The target was a copper-binding protein from Burkholderiales.

Target sequence: MSIIKFLALSIFTAAAFHTAIAADHSMSATASASANSTNSDMTDGEVKKIDKSANKITLKHGDIKNLDMPGMTMVFRLKDPAVLDTFKVGDKVKFKAEKADGAIFATEIQVAK

Starting nanobody, numbered sequentially along the chain: DVQLVESGGGLVNPGGSLRLSCAASGRTSSLNIMGWFRQAPGKEREFVVAIYRNYPLPDAVSLEGRFTISRDNAKNTVYLQINSLRPEDTAVYYCASPANGREIDVSNPDDYDYWGQGTLVTVSS

Co-folded model of the target and the binder:
């Protein structure tokens, strides 16, 4: 018996049906119009209040997709208290919200523009 | 069309703990946000903590994490665990919820539409 195994099924590569399915995904073209960076995963917000002693910032924010949370005004904790010195009330910001240890943290917060 | 009833208040010693309950009835499927507020004698009603669905939101700046909110959807009940009680925590505690369909400031009592009657917590001095 030769070592030549019957791998004849490897020739059936005519399963190009994946190209036909791509037409069904055209409904999401709004998200793919430009090359996205990590900044596209961030949430927009406006600084409403700063409390440096408590390491907290109040943001009026848009939808937070990773938490399935609609836009509202709420208080966030920051992981790095020194970051609060870079903001003032009225600033437009972008940030990520993360849940850790039963609390919400605003991370990667930065002035927008 | 929504009723909120608080319970679990009482007299406690300083350093003690207390668990408050807020039972919701009526059209409870629309109550995504539930908040706790408190009002000490002669003071304005102040925000304590809130929950969005089953996701706890941060407590008020001055409370130092001593207050924990949780939710049991099967019972339509929200809980407030109060630890390390101090005499200044003496107040009537209210649960509240905004009506659906509007953006709110979670800490602003004027943005909440449904209110319970309150439950009194007294911390001995």
């Amino acid at each position: 018996m030769s070592i030549i195994k019957f791998l004849a099924l490897s020739i059936f590569t005519a399963a190009a049906f994946h190209t036909a399915i791509a037409a069904d995904h055209s409904m999401s073209a709004t998200a793919s119009a430009s090359a996205n960076s990590t900044n596209s995963d961030m949430t927009d917000g406006e600084v409403k209040k700063i409390d440096k002693s408590a390491n907290k910032i109040t943001l009026k924010h848009g939808d937070i997709k990773n938490l399935d949370m609609p836009g509202m005004t709420m208080v966030f904790r920051l992981k790095d208290p020194a970051v609060l010195d870079t903001f003032k009330v009225g600033d437009k910001v972008k940030f990520k919200a993360e849940k850790a240890d039963g609390a919400i943290f605003a991370t990667e917060i930065q002035v927008a523009k | 069309d929504v009723q909120l009833v608080e319970s679990g208040g009482g007299l406690v010693n300083p350093g003690g703990s207390l668990r408050l309950s807020c039972a919701a009835s009526g059209r409870t499927s629309s109550l995504n946000i539930m908040g706790w507020f408190r009002q000490a004698p002669g003071k304005e009603r102040e925000f304590v903590v809130a929950i969005y669905r089953n996701y706890p939101l941060p407590d008020a700046v001055s409370l130092e994490g001593r207050f924990t909110i949780s939710r049991d959807n099967a019972k339509n009940t929200v809980y407030l665990q109060i630890n390390s009680l101090r005499p200044e925590d003496t107040a009537v505690y209210y649960c509240a919820s905004p009506a659906n369909g509007r953006e709110i400031d979670v800490s602003n009592p004027d943005d909440y539409d449904y209110w319970g009657q309150g439950t009194l917590v007294t911390v001995s001095s």

All structures and binding effects described here were computed, and none was observed experimentally.

## Mutant 1: Y55G/L57D/D59E

The CDR2 mutations Y55G/L57D/D59E were predicted to be severely damaging, and the mutant could not be placed reliably on the target. In the starting design, Y55 lay against target M69, K99 and I104, L57 rested on target M74, and D59 formed a salt bridge with target K56. Removing a ring and putting a charge beside methionine probably spoiled a largely hydrophobic contact, though no single mutation could be blamed.

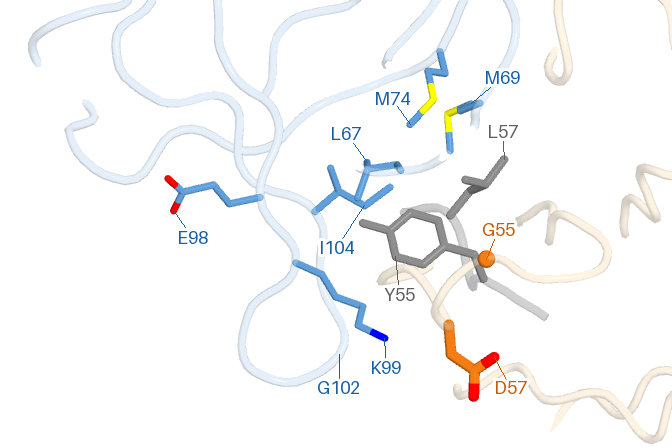
Y55G and L57D laid onto the earlier pose near target M69, M74, K99 and I104, with old side chains in gray, new ones in orange and target residues in blue. Here and below, any dashes link polar atoms that lie close in one sampled model; only those that persist from model to model count as bonds in the text.

## Mutant 2: Y52D/L57R/V106W

With Y52D/L57R in CDR2 and V106W in CDR3, the nanobody underperformed badly in silico. Its binding mode became uncertain. Y52 had hydrogen-bonded to the backbone of target D68 and covered M69 and P70, while L57 and V106 both touched target M74. Two new charges and a bulky indole were plausibly a poor match for this methionine-rich surface. The starting sequence remained the working design.

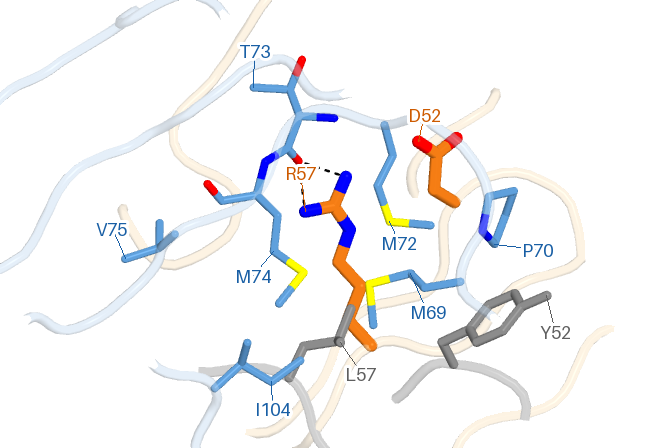
L57R and Y52D near target M69, P70, M72 and M74.

## Mutant 3: V106H

V106H alone was expected to give a weaker binder. The valine had sat against target M72 and M74 and made a backbone hydrogen bond with T73, between them on the same strand. The histidine mutant had no trustworthy pose, but a larger, polar ring probably suited the methionines less well than a compact aliphatic group. Valine stayed.

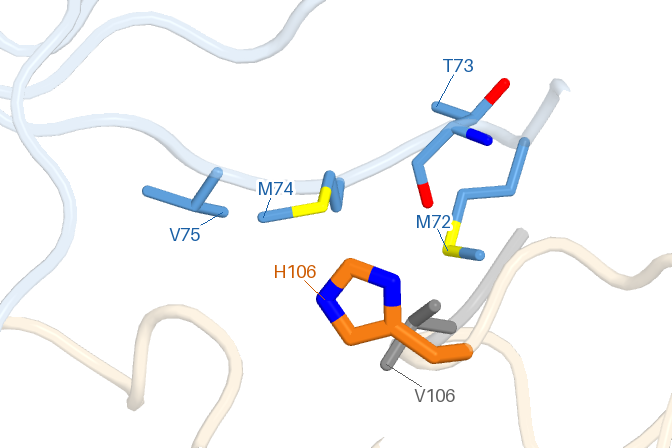
V106H laid onto the earlier pose beside target M72, T73, M74 and V75.

## Mutant 4: D105A

D105A, in CDR3, was predicted to be tolerated. Alanine touched target T73 just as aspartate had, suggesting that the carboxylate contributed little. The nanobody moved somewhat, so that its P58 traded target I104 for V75 and its E103 lost target M72. With no net gain, the mutation was not kept.

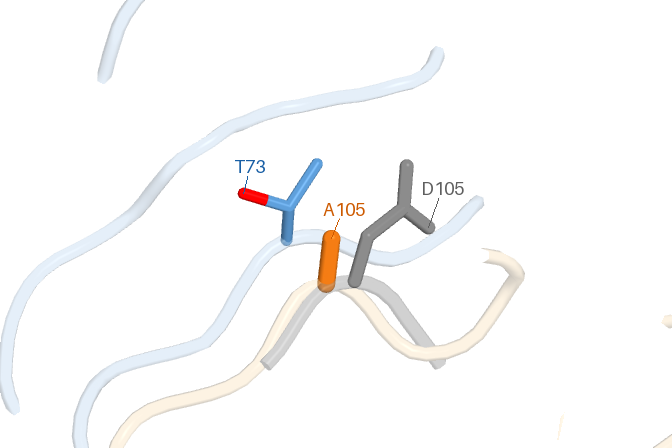
D105A next to target T73.

## Mutant 5: P56A

The CDR2 mutant P56A performed about as well as the working design in silico. Proline had only grazed target I104, and alanine made similarly marginal contact with target G102, A103 and I104. A shift in pose brought binder Y52 against target M72. The rigid proline ring appeared dispensable, but alanine offered no advantage and was dropped.

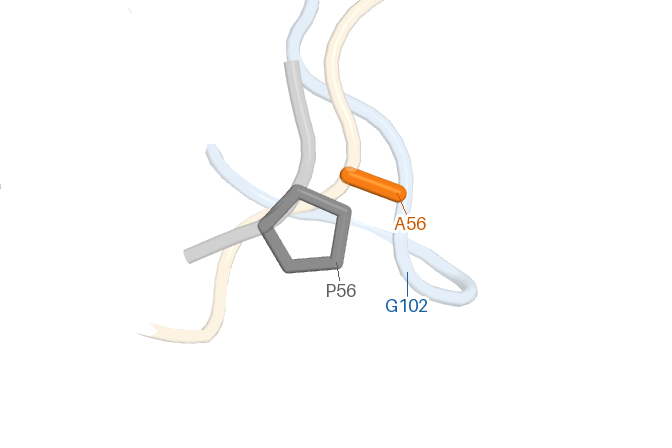
P56A near target G102.

## Mutant 6: Y52F/R53I/P56V

Changing CDR2 by Y52F/R53I/P56V was predicted to be neutral. F52 lacked the hydroxyl to bond with the backbone of target D68, yet still lay against D68, M69 and P70. I53 gave up the arginine's salt bridge to D68, and V56 stayed peripheral. In the shifted pose, binder P58 reached target V75 and binder D59 paired with target R77, while binder E103 left target M72.

The polar links to D68 therefore seemed nonessential, although the new contacts may have masked their loss. The working design was unchanged.

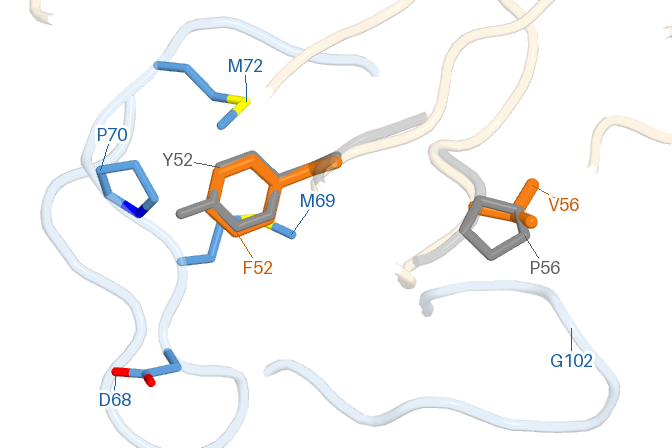
Y52F and P56V with target D68, M69, P70, M72 and G102.

## Mutant 7: E103H

E103H, in CDR3, outperformed the starting sequence in silico and became the working design. Glutamate had simply rested against target G71 and M72. With an adjustment of the pose, histidine kept those contacts, added target K60, and hydrogen-bonded to both the backbone and the side chain of target T73.

An imidazole offers a flat face along with nitrogens that can donate or accept hydrogen bonds. That combination probably suited this spot, where a target loop runs into a strand with polar groups available.

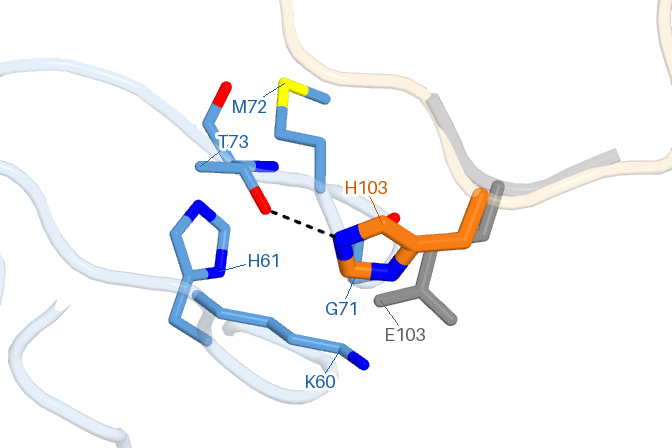
E103H among target K60, H61, G71, M72 and T73.

## Mutant 8: L57F/I104H/D105S

Adding L57F in CDR2 and I104H/D105S in CDR3 was expected to make a far weaker binder. No dependable pose emerged. In the working design, L57 touched target M74, binder I104 made a backbone hydrogen bond with target T73, and D105 leaned on that same threonine. Since alanine had been tolerated at 105, the new rings at 57 and 104 were the likelier culprits, but neither was tested alone. All three mutations were discarded.

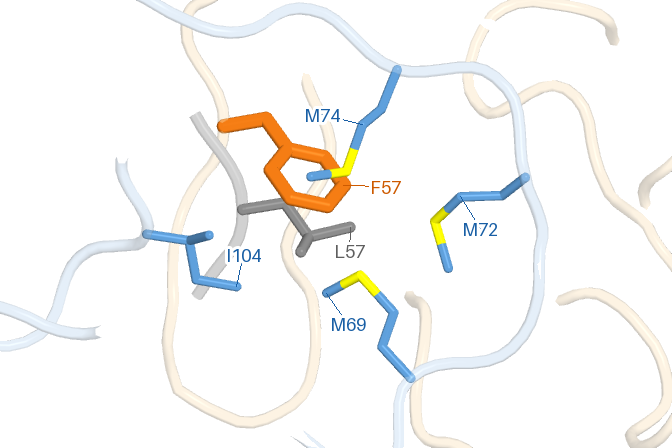
L57F near target M69, M72, M74 and I104.

## Mutant 9: H103W

H103W was predicted to be damaging. Tryptophan retained the contacts with target K60, G71 and M72 and even reached H61, but the hydrogen bonds to target T73 disappeared. A larger ring evidently did not make up for them, which suggested that histidine's value lay in the placement of its nitrogens. H103 was retained.

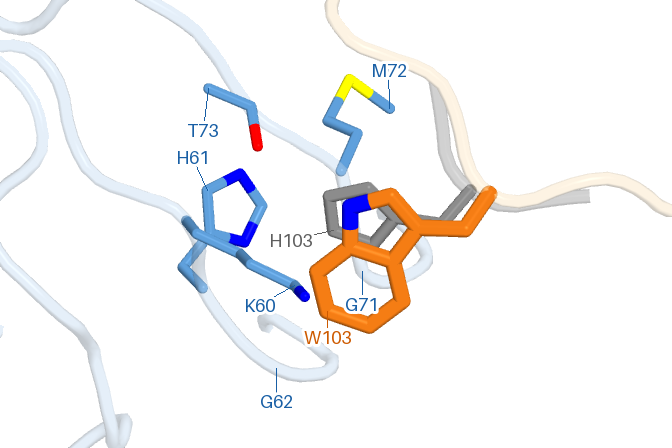
H103W beside target K60, H61, G71, M72 and T73.

## Mutant 10: Y52A

The CDR2 truncation Y52A underperformed the working design in silico. Alanine touched only target P70, losing M69 and the hydrogen bond to the D68 backbone. Binder R53 picked up target P70, and binder Y55 and L57 closed on target M69. However, Y55 lost target K99, binder D59 lost a backbone hydrogen bond to target K56, and framework V61 left target A54.

Together with the earlier tolerance of a phenylalanine-containing mutant, this suggested that the ring mattered more than the hydroxyl. Tyrosine stayed.

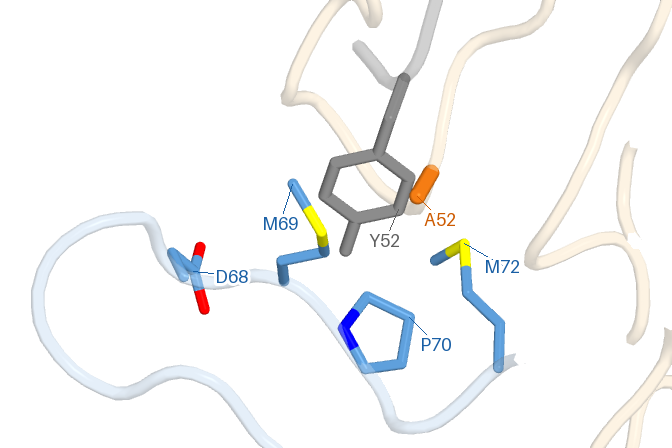
Y52A facing target D68, M69, P70 and M72.

## Mutant 11: Y55T/P56T/L57W

Y55T/P56T/L57W, three consecutive CDR2 mutations, were expected to weaken binding. Y55 had lain against target L67 and K99, whereas T55 and T56 only brushed K99. W57 spread beyond the leucine's partner, target M74, to target M69 and I104. Binder D59 and V61 again lost their contacts with target K56 and A54.

The shorter side chain at 55, a loop displaced by tryptophan, or both could have been responsible. None of these mutations was carried forward.

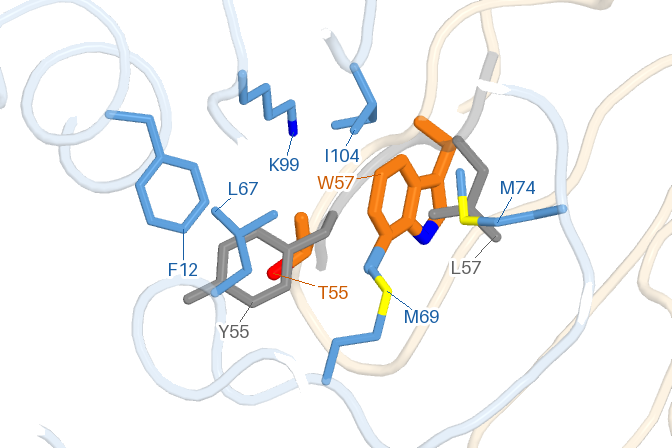
L57W and Y55T, with the old binder laid onto the new pose, near target L67, M69, M74, K99 and I104.

## Mutant 12: D59N

D59N, in CDR2, was predicted to be tolerated without benefit. Asparagine preserved the backbone hydrogen bond to target K56 but, being neutral, gave up the salt bridge to target R77. That ion pair apparently added little, perhaps because it was exposed to solvent. The working design kept D59.

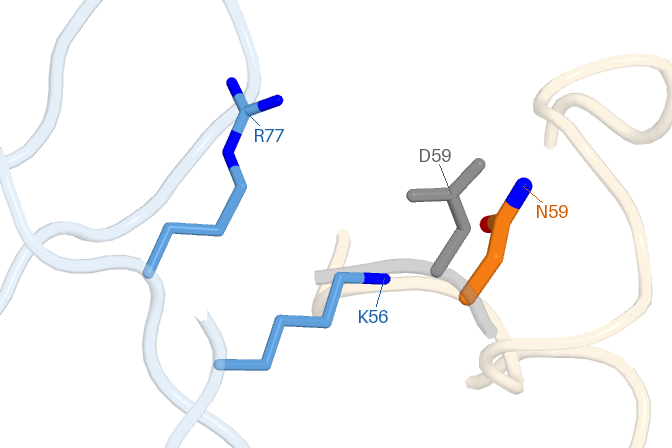
D59N near target K56 and R77.

## Mutant 13: H103I

With H103I, the nanobody was expected to be a much weaker binder. Isoleucine had only faint contact with target G71 and M72, and it lost both target K60 and the hydrogen bonds to T73. Tryptophan had at least preserved the packing. The branched aliphatic side chain supplied neither a flat face nor polar atoms, which may explain its larger penalty. Histidine remained in place.

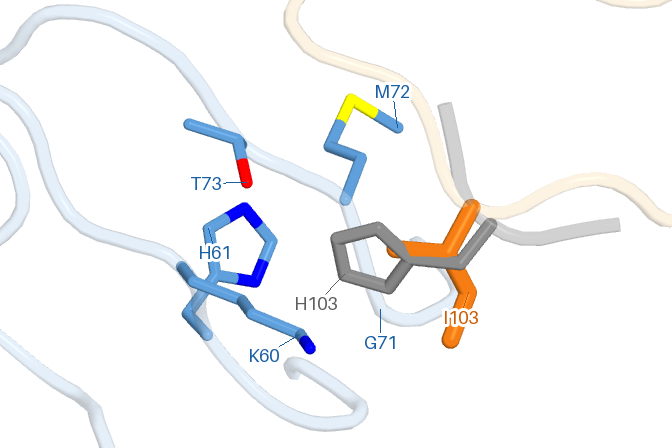
H103I with target K60, H61, G71, M72 and T73.

## Mutant 14: P58E

The CDR2 mutation P58E was predicted to be advantageous and joined E103H in the working design. Proline had touched only target V75. Glutamate kept that contact, lay along target R77, and formed salt bridges with both K56 and R77.

Its methylene groups could cover the valine while its carboxylate reached the two basic side chains. As removing the charge at neighboring position 59 had made little difference, 58 seemed the better place for an acid.

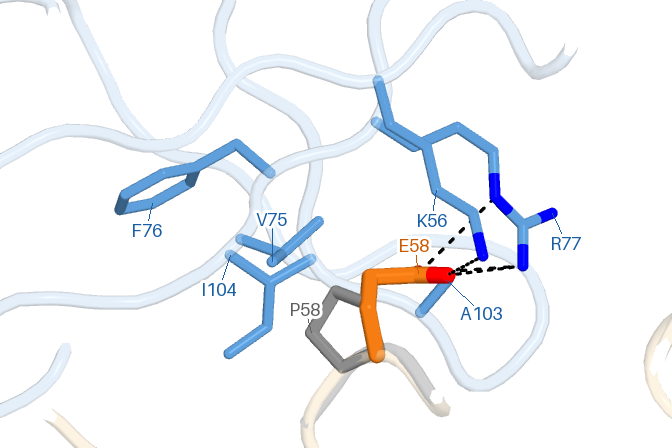
P58E, with the old binder laid onto the new pose, near target K56, V75 and R77.

## Mutant 15: I104V/D105N/S107M

The CDR3 mutant I104V/D105N/S107M outperformed the working design in silico, and all three mutations were adopted. V104 kept the backbone hydrogen bond with target T73, and N105 touched T73 as aspartate had. S107 had made no lasting contact, but M107 stretched across target T73, M74 and V75. Binder V106, meanwhile, lost target M72.

A flexible, nonpolar methionine covering more of the strand was the most plausible source of the gain, although S107M was never tested separately.

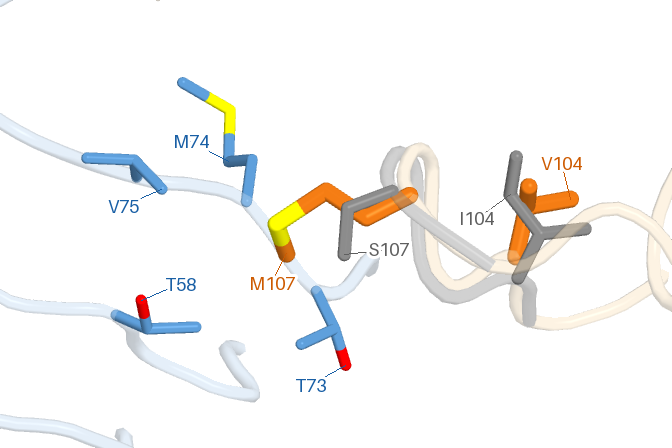
S107M and I104V near target T58, T73, M74 and V75.

## Mutant 16: L31V

L31V, in CDR1, left predicted binding essentially unchanged. Neither leucine nor valine made persistent contact with the target, so shortening the side chain had little to act on. The mutation was not kept.

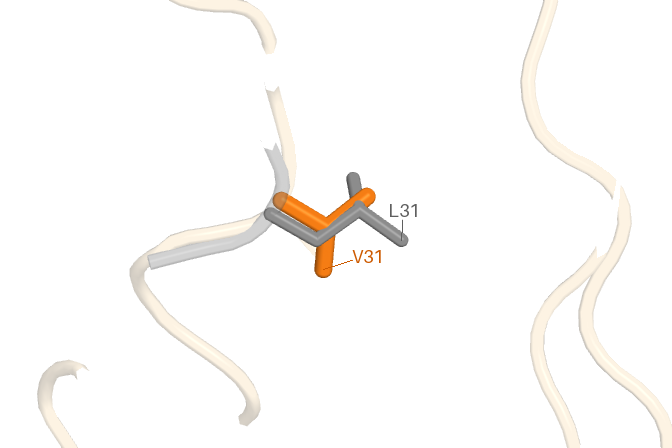
L31V, with no target residue close enough to be drawn.

## Mutant 17: A99F

A99F was predicted to be tolerated but no better than the working design. Although this position was in CDR3, neither alanine nor the much larger phenylalanine engaged the target steadily. The extra hydrophobic surface apparently found no partner, and alanine stayed.

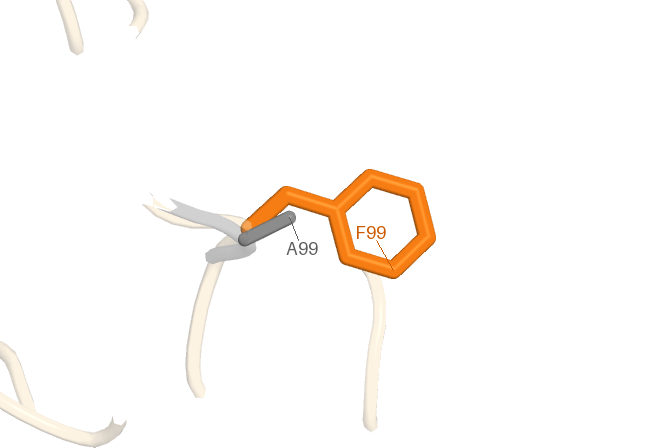
A99F, with no target residue near enough to be shown.

## Mutant 18: H103I

H103I, now in the background containing E58 and M107, underperformed in silico. Isoleucine merely skimmed target G71, without histidine's contacts to K60 and M72 or its hydrogen bonds to T73. The penalty was smaller than before, possibly because the added contacts helped hold the nanobody in place, but histidine was still preferred.

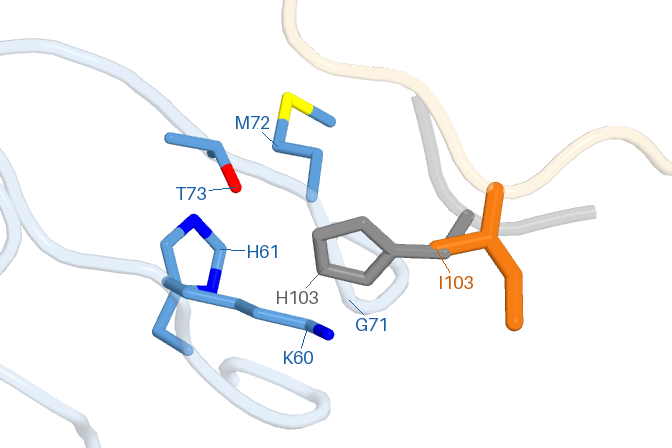
H103I in the updated background, beside target K60, H61, G71, M72 and T73.

## The final design and what the target favored

The best design was mutant 15, carrying P58E/E103H/I104V/D105N/S107M. It was expected to be a far stronger binder than the starting nanobody, and its interface was modelled with confidence.

Final sequence: DVQLVESGGGLVNPGGSLRLSCAASGRTSSLNIMGWFRQAPGKEREFVVAIYRNYPLEDAVSLEGRFTISRDNAKNTVYLQINSLRPEDTAVYYCASPANGRHVNVMNPDDYDYWGQGTLVTVSS

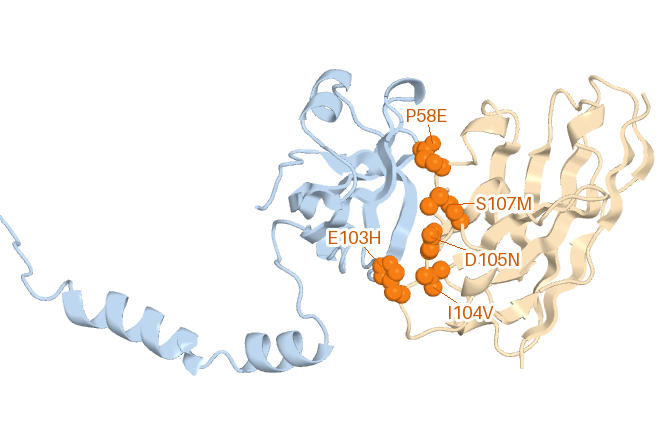
The whole final complex, with the target in pale blue, the binder in pale orange and side chains that differ from the start as orange spheres.

The predictions favored a CDR3 lying along the target strand from M72 to V75, with the backbones of binder residues 104 and 106 hydrogen-bonded to target T73. Position 103 did best with histidine, which combined packing with further hydrogen bonds to T73. Compact valine suited 106, beside target M74, and the best design had methionine reaching over the strand from 107. Position 105 accepted several small side chains.

In CDR2, the predictions favored an aromatic ring at 52 over target M69 and P70, and glutamate at 58 to pair with target K56 and R77. Y55 against target K99 and L57 against target M74 looked worth preserving, though they were only ever changed alongside other residues. I33 in CDR1 also touched target M72. The salt bridges from binder R53 and D59 seemed less important, and the substitutions at binder positions 31, 56 and 99 brought no gain.

The changes to avoid, by these predictions, were replacing H103 with a hydrophobic residue, cutting 52 down to alanine, putting histidine at 106, and combinations that placed charges or bulky rings against the target's methionines.